Researcher: The target is the DinB-like domain-containing protein from Actinomycetes.
Target sequence: MDAMPPPPAEHDTTDWTFVVDDGCAECGYTPHDPVLTSERLQATVPRWASVLERPGVRERPSPAVWSPLEYASHSRDLVRVLGERVTMMLAQQQGAPFADYDGEVEAVRQEFWAGDPQTVAGEIAAETQRTVDVLGGVRGDAWERTGLRGDGQPFTVAQLSRYLLHDIEHHLHDVDG
Starting binder, a 70-residue minibinder: MRRRRFTEADLRLIIRRYRASRRRNGEPSDAFLRRIYVLIRAEGLTREEAEEVLKRNGLYEKFKKVMRPI

Here is the predicted structure of the unmutated complex.
Amino acid sequence: MDAMPPPPAEHDTTDWTFVVDDGCAECGYTPHDPVLTSERLQATVPRWASVLERPGVRERPSPAVWSPLEYASHSRDLVRVLGERVTMMLAQQQGAPFADYDGEVEAVRQEFWAGDPQTVAGEIAAETQRTVDVLGGVRGDAWERTGLRGDGQPFTVAQLSRYLLHDIEHHLHDVDG
Amino acid sequence: MRRRRFTEADLRLIIRRYRASRRRNGEPSDAFLRRIYVLIRAEGLTREEAEEVLKRNGLYEKFKKVMRPI
Repeated sequence: MDAMPPPPAEHDTTDWTFVVDDGCAECGYTPHDPVLTSERLQATVPRWASVLERPGVRERPSPAVWSPLEYASHSRDLVRVLGERVTMMLAQQQGAPFADYDGEVEAVRQEFWAGDPQTVAGEIAAETQRTVDVLGGVRGDAWERTGLRGDGQPFTVAQLSRYLLHDIEHHLHDVDG
Repeated sequence: MRRRRFTEADLRLIIRRYRASRRRNGEPSDAFLRRIYVLIRAEGLTREEAEEVLKRNGLYEKFKKVMRPI
């Protein structure tokens, strides 16, 4: 089935780095103990599966606001990005730069709007298991290993875990998941 | 999905869209610049390749603030 791509959604302009220390009043996130990241990621899997069974899952509420399918596809990528970044931070020299990630760019490249909801649900589960396995290798001082976001913002493994888990849980809040 | 290589058509598209916006509306909004940046990157350019294209065309400083990573 051929579908015209929708215009890119207007992106959230907020720098969410502050949530690492301050939490998020909008969605209720409070900074968590990073050892709990794996179980909280696992808990998002059935929530996304439920969201992805809804009628209208491909419908944007407005042209500027992603559909539930687009948010879920983005969250799949964020879980993968967490695992990839942690893998790199455990293996490489401290302070190495992360591979870049831009959600709106990936939404267009991967055509999030056109994905299959059941496929995306399975991908979330698979990426979550892989990232949980990676996090299972993080012990002791490894939580303090560092990497750099493309703008020079440093993160420890612990901080990155808070940063990206918030992003995923915030998107579940966005879709009442 | 494999990244596409940067082309002369990509460069001309960037210049054309920027010039059209200035002619019609004066200084482009951040939302407009963000949309253009996303489209450039979606053609398969890396952040670094997009920066190079924008620098060669004297546009990097205008686009810098809309190139936010996650």
Every structure and outcome here is computed; none of it rests on a binding measurement. The first mutant carries R35→Y, in the binder's helix 2. What does R35 touch, and what follows?

Modeller: R35 lies against P8, in a target loop. The substitution is predicted to impair binding, so the working design stays as it is. Y35 rests on both P7 and P8, and the neighbouring V38 picks up V108, but R47 no longer packs against D100. An aromatic ring suits prolines in principle, so the local contacts don't explain the loss.

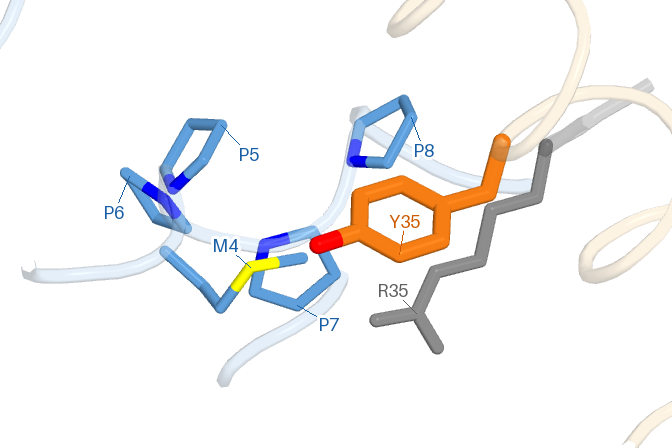
R35→Y in close-up, with the old side chain gray, the new one orange and target residues M4 to P8 blue. The close-ups each come from a single predicted structure, whose polar contacts are dashed; the description keeps to bonds found in a majority of the models.

Researcher: Next is R47→E, at the binder's helix 3. What is R47 doing there?

Modeller: It packs on the target's D100 and forms a salt bridge with it. Reversing the charge is predicted to impair binding, and the substitution is dropped. E47 still sits against D100, but now acid faces acid. Repulsion in place of attraction is the likely reason.

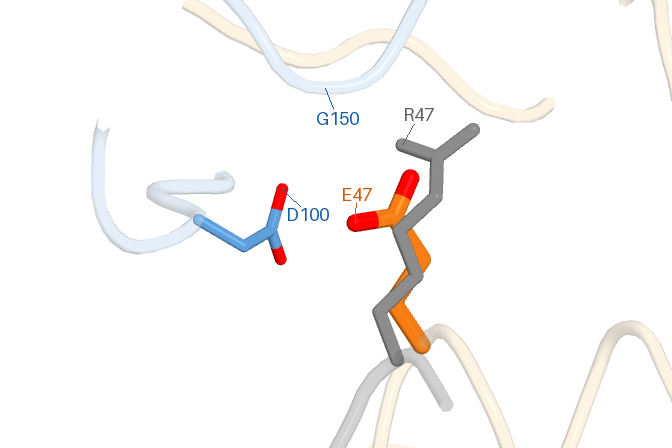
R47→E in close-up, beside target residues D100 and G150.

Researcher: And V38→F, back on helix 2?

Modeller: V38 is a small greasy contact, packed on the target's E104 and V105. The mutant is predicted to impair binding severely, and V38 stays. The model finds no dependable placement for F38, so its contacts can't be read. The larger ring may simply not fit the space valine fills.

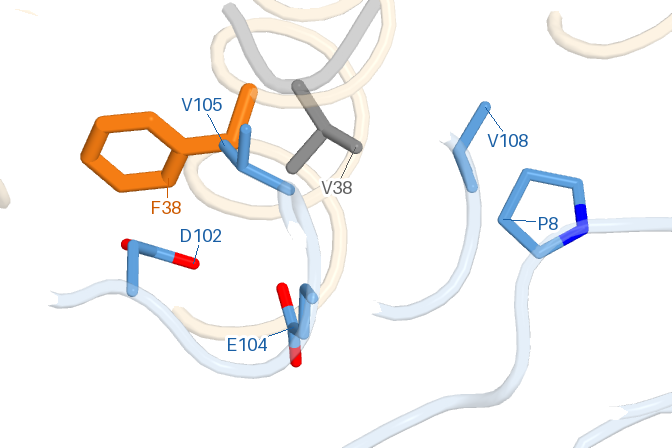
V38→F in close-up, with target residues P8, D102, E104, V105 and V108.

Researcher: Now the C-terminal tail: P69→Y. What does the proline contact?

Modeller: P69 packs on R149, G150 and D151 of the target. This substitution is predicted to improve binding, so P69→Y is carried forward in the working design. Y69 keeps all three neighbours, while I70 beside it loses a backbone-to-backbone hydrogen bond with Y101. Tyrosine's broader aromatic surface may cover those residues better, though the list of contacts alone doesn't show it.

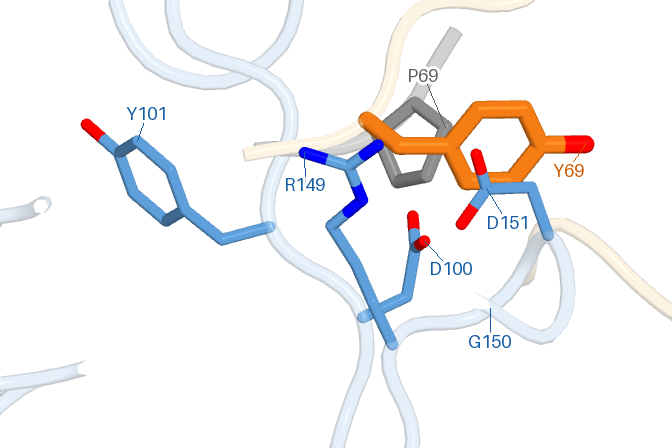
P69→Y in close-up, near target residues D100, Y101, R149, G150 and D151.

Researcher: With Y69 in place, take R41→W on helix 2. What would tryptophan replace?

Modeller: R41 has a salt bridge with D100, packs on V105, and makes a hydrogen bond to R109 through its own backbone. It also sits near R109, a like charge. The prediction is that tryptophan greatly impairs binding, and R41 is kept. W41 packs on D100, D102 and V105 and retains the backbone bond. What disappears is the charge pairing with D100, which a neutral ring can't replace.

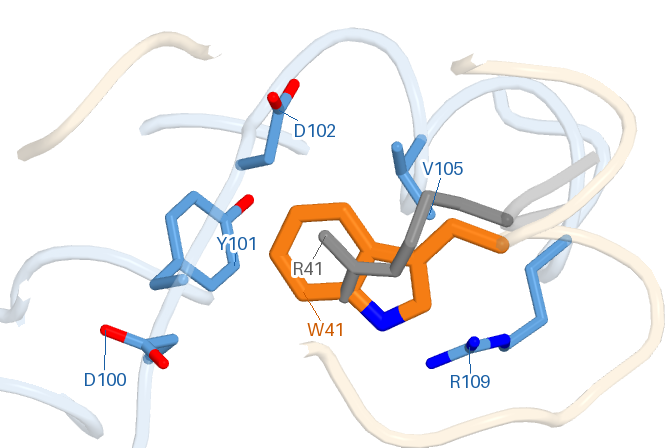
R41→W in close-up, with target residues D100, Y101, D102, V105 and R109.

Researcher: What about I70→L, at the very last residue of the binder?

Modeller: I70 packs on the target's L78 and Y101, and its backbone hydrogen-bonds to R85. Swapping it is predicted to leave binding about unchanged, so the working design keeps isoleucine. L70 holds those contacts and adds Y163 and L164. The two side chains are similar in size and greasiness, which fits the small effect.

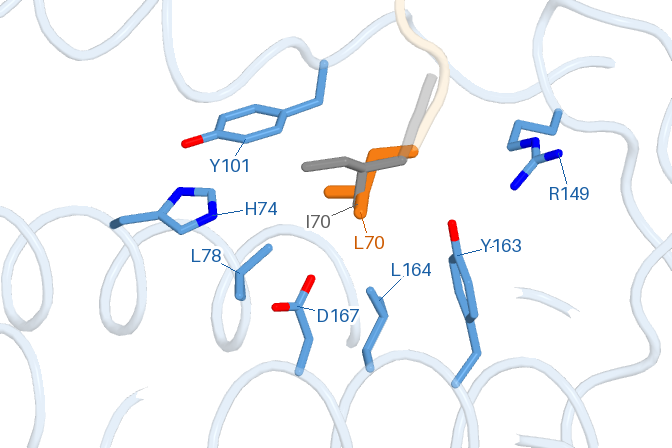
I70→L in close-up, among target residues H74, L78, Y101, R149, Y163, L164 and D167.

Researcher: Next, Y69→E. Position 69 now holds the tyrosine packed on R149, G150 and D151. What does an acid do there?

Modeller: It is predicted to impair binding, and Y69 remains. E69 still touches R149 but leaves G150 and D151, and it comes close to D100, another acid. R47 also loses its salt bridge with D100. I70 regains its backbone bond with Y101 and reaches Y163, without rescuing the prediction. Repulsion from D100 is a plausible cause.

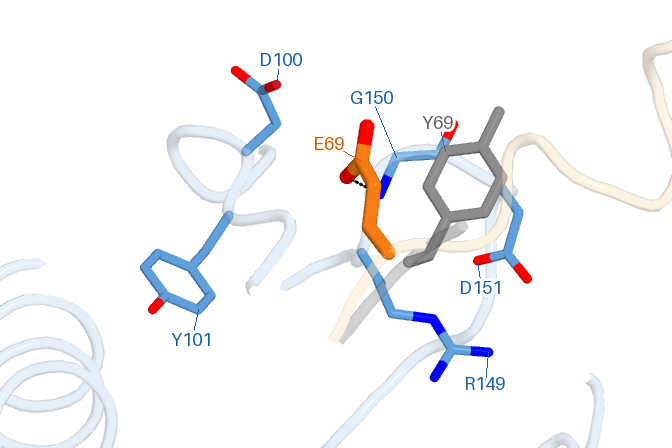
Y69→E in close-up, with target residues D100, Y101, R149, G150 and D151.

Researcher: The following mutant has two substitutions, R34→Y/E43→D, both on helix 2. What do the original residues contact?

Modeller: R34 forms salt bridges with the target's D102 and E104; E43 has no lasting contact. Together the changes are predicted to impair binding strongly, and neither is kept. Y34 offers a hydrogen bond to D102 and packs on E104, but it has no positive charge to pair with the two acids. That probably matters, although the pair isn't separated. Further away, L45 loses its backbone bond to R109 and I70 leaves L78.

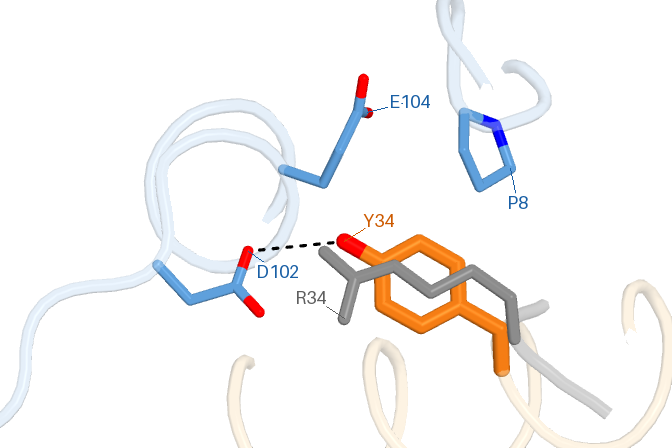
R34→Y, from the mutant R34→Y/E43→D, near target residues P8, D102 and E104.

Researcher: Then A42→E/R68→N, one on helix 2 and one in the tail.

Modeller: A42 packs on the target's V108, and R68 on T13. A marked impairment of binding is predicted for this pair, so both original residues stay. E42 remains against V108, while N68 leaves T13 and only grazes D12, Y101 and D102. A charged side chain is a poor partner for valine, and asparagine is shorter than arginine; either change could contribute, and the mutant can't say which.

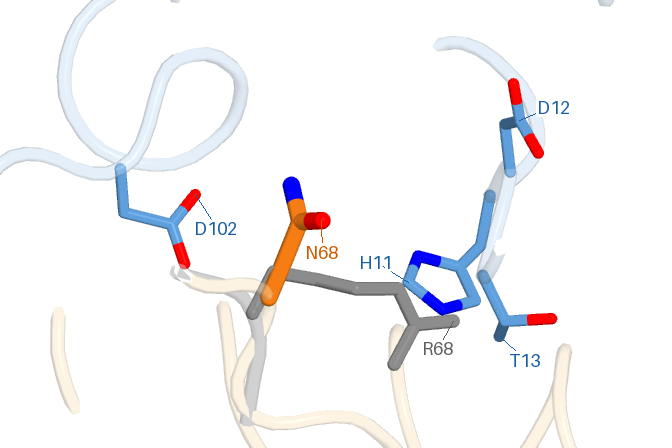
R68→N, from the mutant A42→E/R68→N, with target residues H11, D12, T13 and D102.

Researcher: E51→L/Y69→P puts the starting proline back and adds a leucine on helix 3. What is at stake?

Modeller: E51 has no steady target contact; Y69 packs on R149, G150 and D151. The double mutant is predicted to impair binding by a wide margin, and the working design keeps E51 and Y69. P69 touches the same three residues, and R68 gains a side-chain hydrogen bond to the backbone of D12. Yet L45 loses its backbone bond to R109, and I70 its packing on L78. Losing the tyrosine's surface may hurt, but the share due to E51→L is unknown.

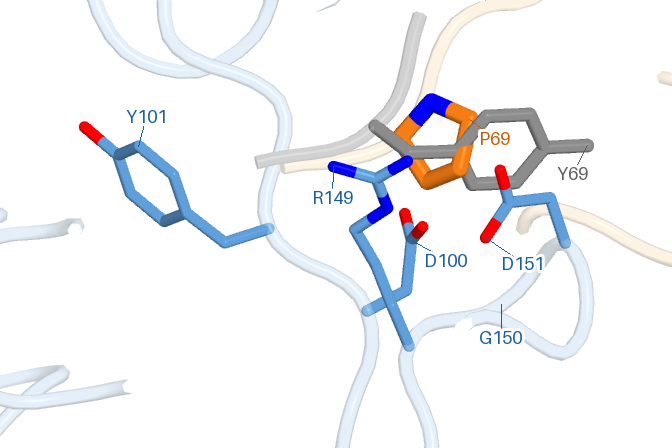
Y69→P, from the mutant E51→L/Y69→P, beside target residues D100, Y101, R149, G150 and D151.

Researcher: Y37→A, on helix 2. Does Y37 do much at the interface?

Modeller: Very little: it just grazes the target's D102. Even so, its removal is predicted to impair binding badly, and Y37 stays. The model can't place the mutant reliably, so there are no new contacts to interpret. So slight a contact doesn't account for so large an effect.

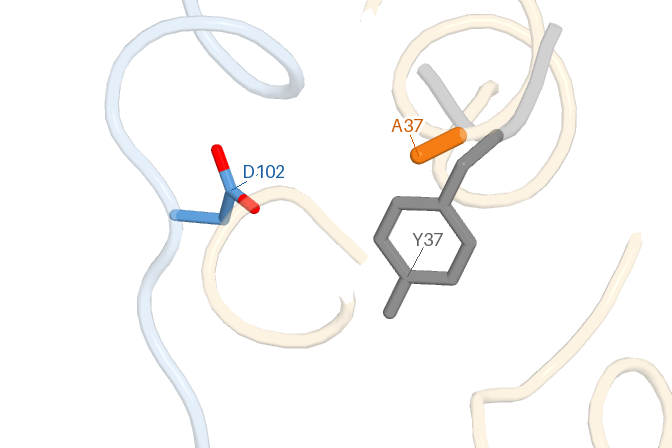
Y37→A laid onto the earlier design's pose, with target residue D102.

Researcher: V38 comes up again, in V38→A/G44→L. Where do these two sit?

Modeller: V38 is on helix 2, packed on E104 and V105; G44 is in the loop after it, just reaching R109. The pair is predicted to impair binding heavily, and it is not adopted. Neither new side chain has a trustworthy position. Alanine offers less greasy surface than valine, which may be part of the reason, but G44→L could be as much to blame.

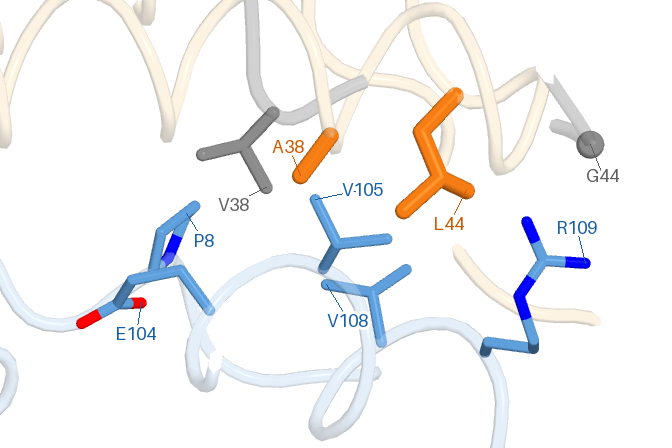
V38→A/G44→L in close-up, with target residues P8, E104, V105, V108 and R109.

Researcher: R2→I is near the binder's N-terminus. What does that arginine reach?

Modeller: It makes only a glancing contact with the target's E111. Binding is predicted to stay about the same, and R2 is retained. I2 has no steady contact, while R35 settles against P8. A residue at the fringe probably has little to lose.

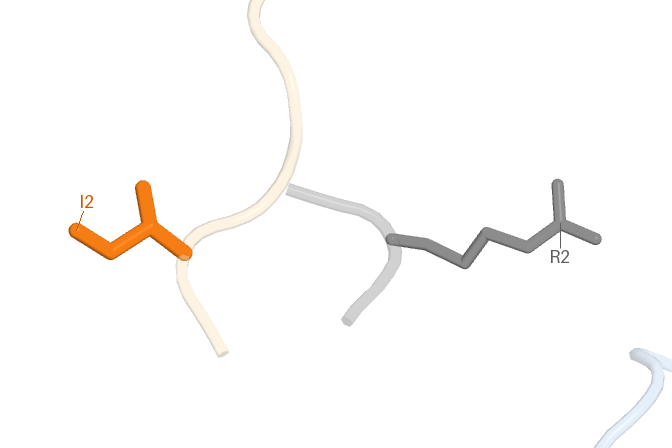
R2→I, with the old binder laid onto the new pose and no target residue close enough to be drawn.

Researcher: Now R34→E/Y69→K, which alters helix 2 and the tail together.

Modeller: R34 bridges to D102 and E104, and Y69 packs on R149, G150 and D151. This mutant is predicted to impair binding drastically, leaving the working design as it was. No reliable pose emerges for either new residue. An acid at 34 would face two target acids, and a lysine at 69 would lack the aromatic ring; both are reasonable suspects, but they aren't tested apart.

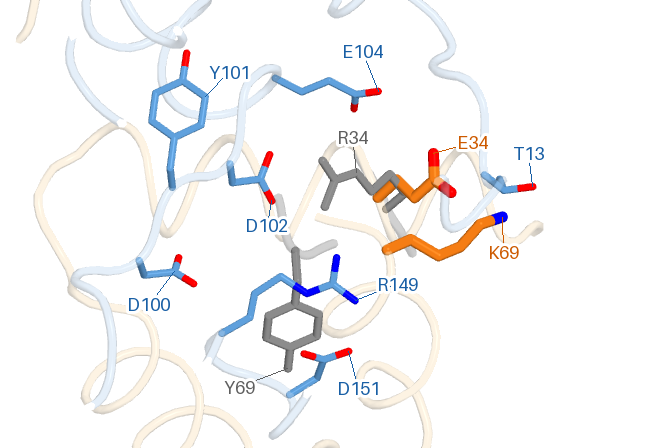
R34→E/Y69→K laid onto the earlier design's pose, with target residues T13, D100, Y101, D102, E104, R149 and D151.

Researcher: R68→F alone, in the tail?

Modeller: R68 packs on T13. No real change in binding is predicted, so the arginine stays. F68 packs on T13 too, which suggests that the bulk of either side chain can serve this contact.

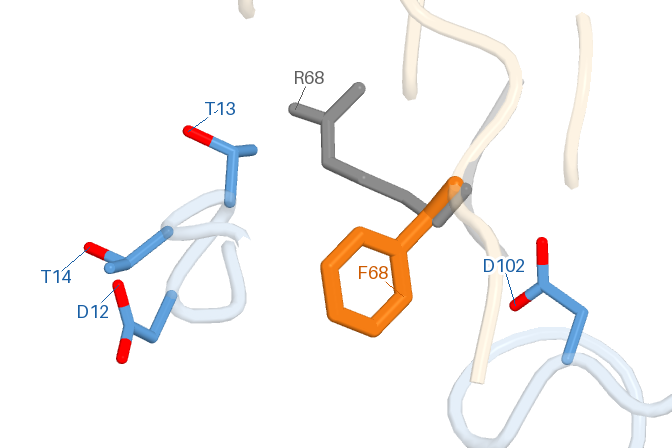
R68→F in close-up, with target residues D12, T13, T14 and D102.

Researcher: R35→Y returns, this time with Y69 present and joined by S21→E on helix 1. What do the old residues touch?

Modeller: S21 has no steady contact, and R35 only skims P7 and P8. The combined mutant is predicted to improve binding, and both substitutions enter the working design. E21 contacts nothing steadily, and Y35 skims P8. The visible gain is at R68, whose side chain now hydrogen-bonds to the backbone of D12 and forms a salt bridge with E104. Those added polar contacts may help, but the credit can't be divided between the two substitutions.

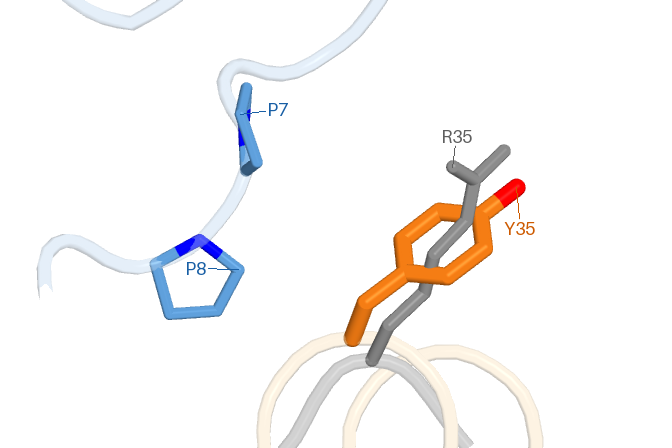
R35→Y, from the mutant S21→E/R35→Y, near target residues P7 and P8.

Researcher: On that new background, R47→E/M67→R. What do R47 and M67 contribute?

Modeller: R47 packs on D100 and G150 and has a salt bridge with D100; M67 has no steady contact. The pair is predicted to impair binding, and it is set aside. E47 places like charge near D100, R41 loses its own salt bridge there, and R68 loses its bond to D12. V38 does gain P8. Repulsion at D100 is again the likely reason, though M67→R may play a part.

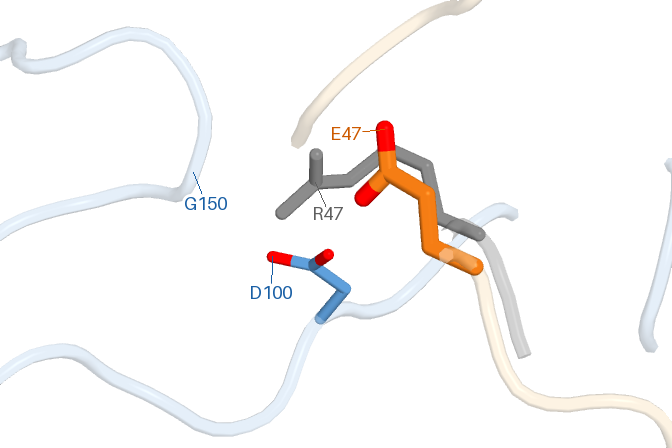
R47→E, from the mutant R47→E/M67→R, with target residues D100 and G150.

Researcher: And R47→E/K55→R, both on helix 3?

Modeller: R47's contacts are the same as before the last mutant, and K55 has none that last. Binding is predicted to be impaired here too, so neither substitution is taken up. E47 packs on D100 but repels it, and G150 is lost. R55 touches nothing steadily, and K55→R keeps the positive charge, so the clash at 47 is the more likely cause.

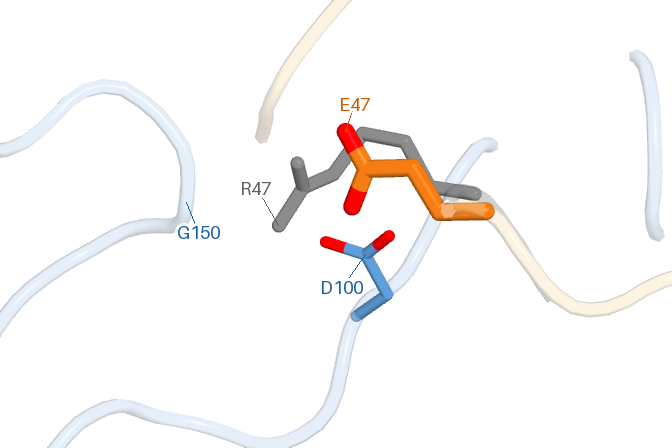
R47→E, from the mutant R47→E/K55→R, beside target residues D100 and G150.

Researcher: Which design ends up best overall?

Modeller: The one carrying P69→Y, S21→E and R35→Y. It is predicted to bind far better than the start, though whether it really binds is unknown.
Final binder sequence: MRRRRFTEADLRLIIRRYRAERRRNGEPSDAFLRYIYVLIRAEGLTREEAEEVLKRNGLYEKFKKVMRYI

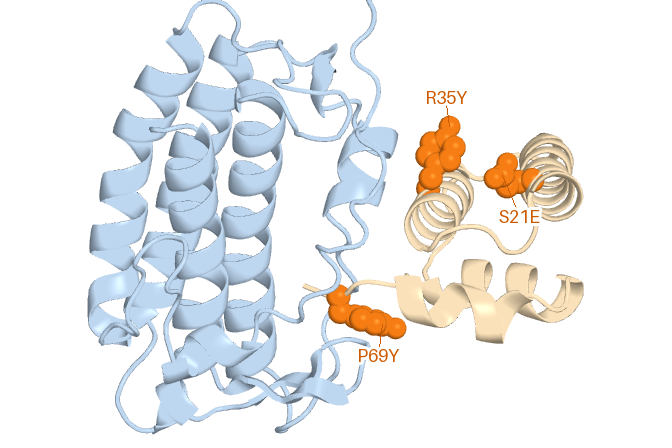
The whole final complex, target pale blue and binder pale orange, with the side chains that differ from the start as orange spheres.

Researcher: What, then, does this target want from a binder?

Modeller: The predictions favor positive charge facing the target's acids. R47 and R41 pair with D100, and R34 with D102 and E104. Glutamate at 47 is predicted to impair binding in all three mutants that carry it, once on its own. Tryptophan at 41 fares badly alone; the evidence at 34 comes only from double mutants.

Between the arginines, they favor small greasy side chains: valine at 38, against E104 and V105, and alanine at 42, against V108. Phenylalanine at 38 looks too large; alanine there and glutamate at 42 look poor, but only in company.

In the tail, tyrosine at 69 is favored over proline and glutamate against R149, G150 and D151. Position 70 wants a greasy residue, and isoleucine or leucine serves. Position 68 tolerates arginine or phenylalanine in the earlier design; arginine's later polar contacts make it the natural choice, though phenylalanine isn't retried there.

Two cautions remain. Y37 is worth keeping, for reasons its contacts don't reveal. Tyrosine at 35 is predicted to hurt in the starting design and to be part of a gain later, so its value may depend on its surroundings. Above all, avoid placing acids near D100, D102 and E104.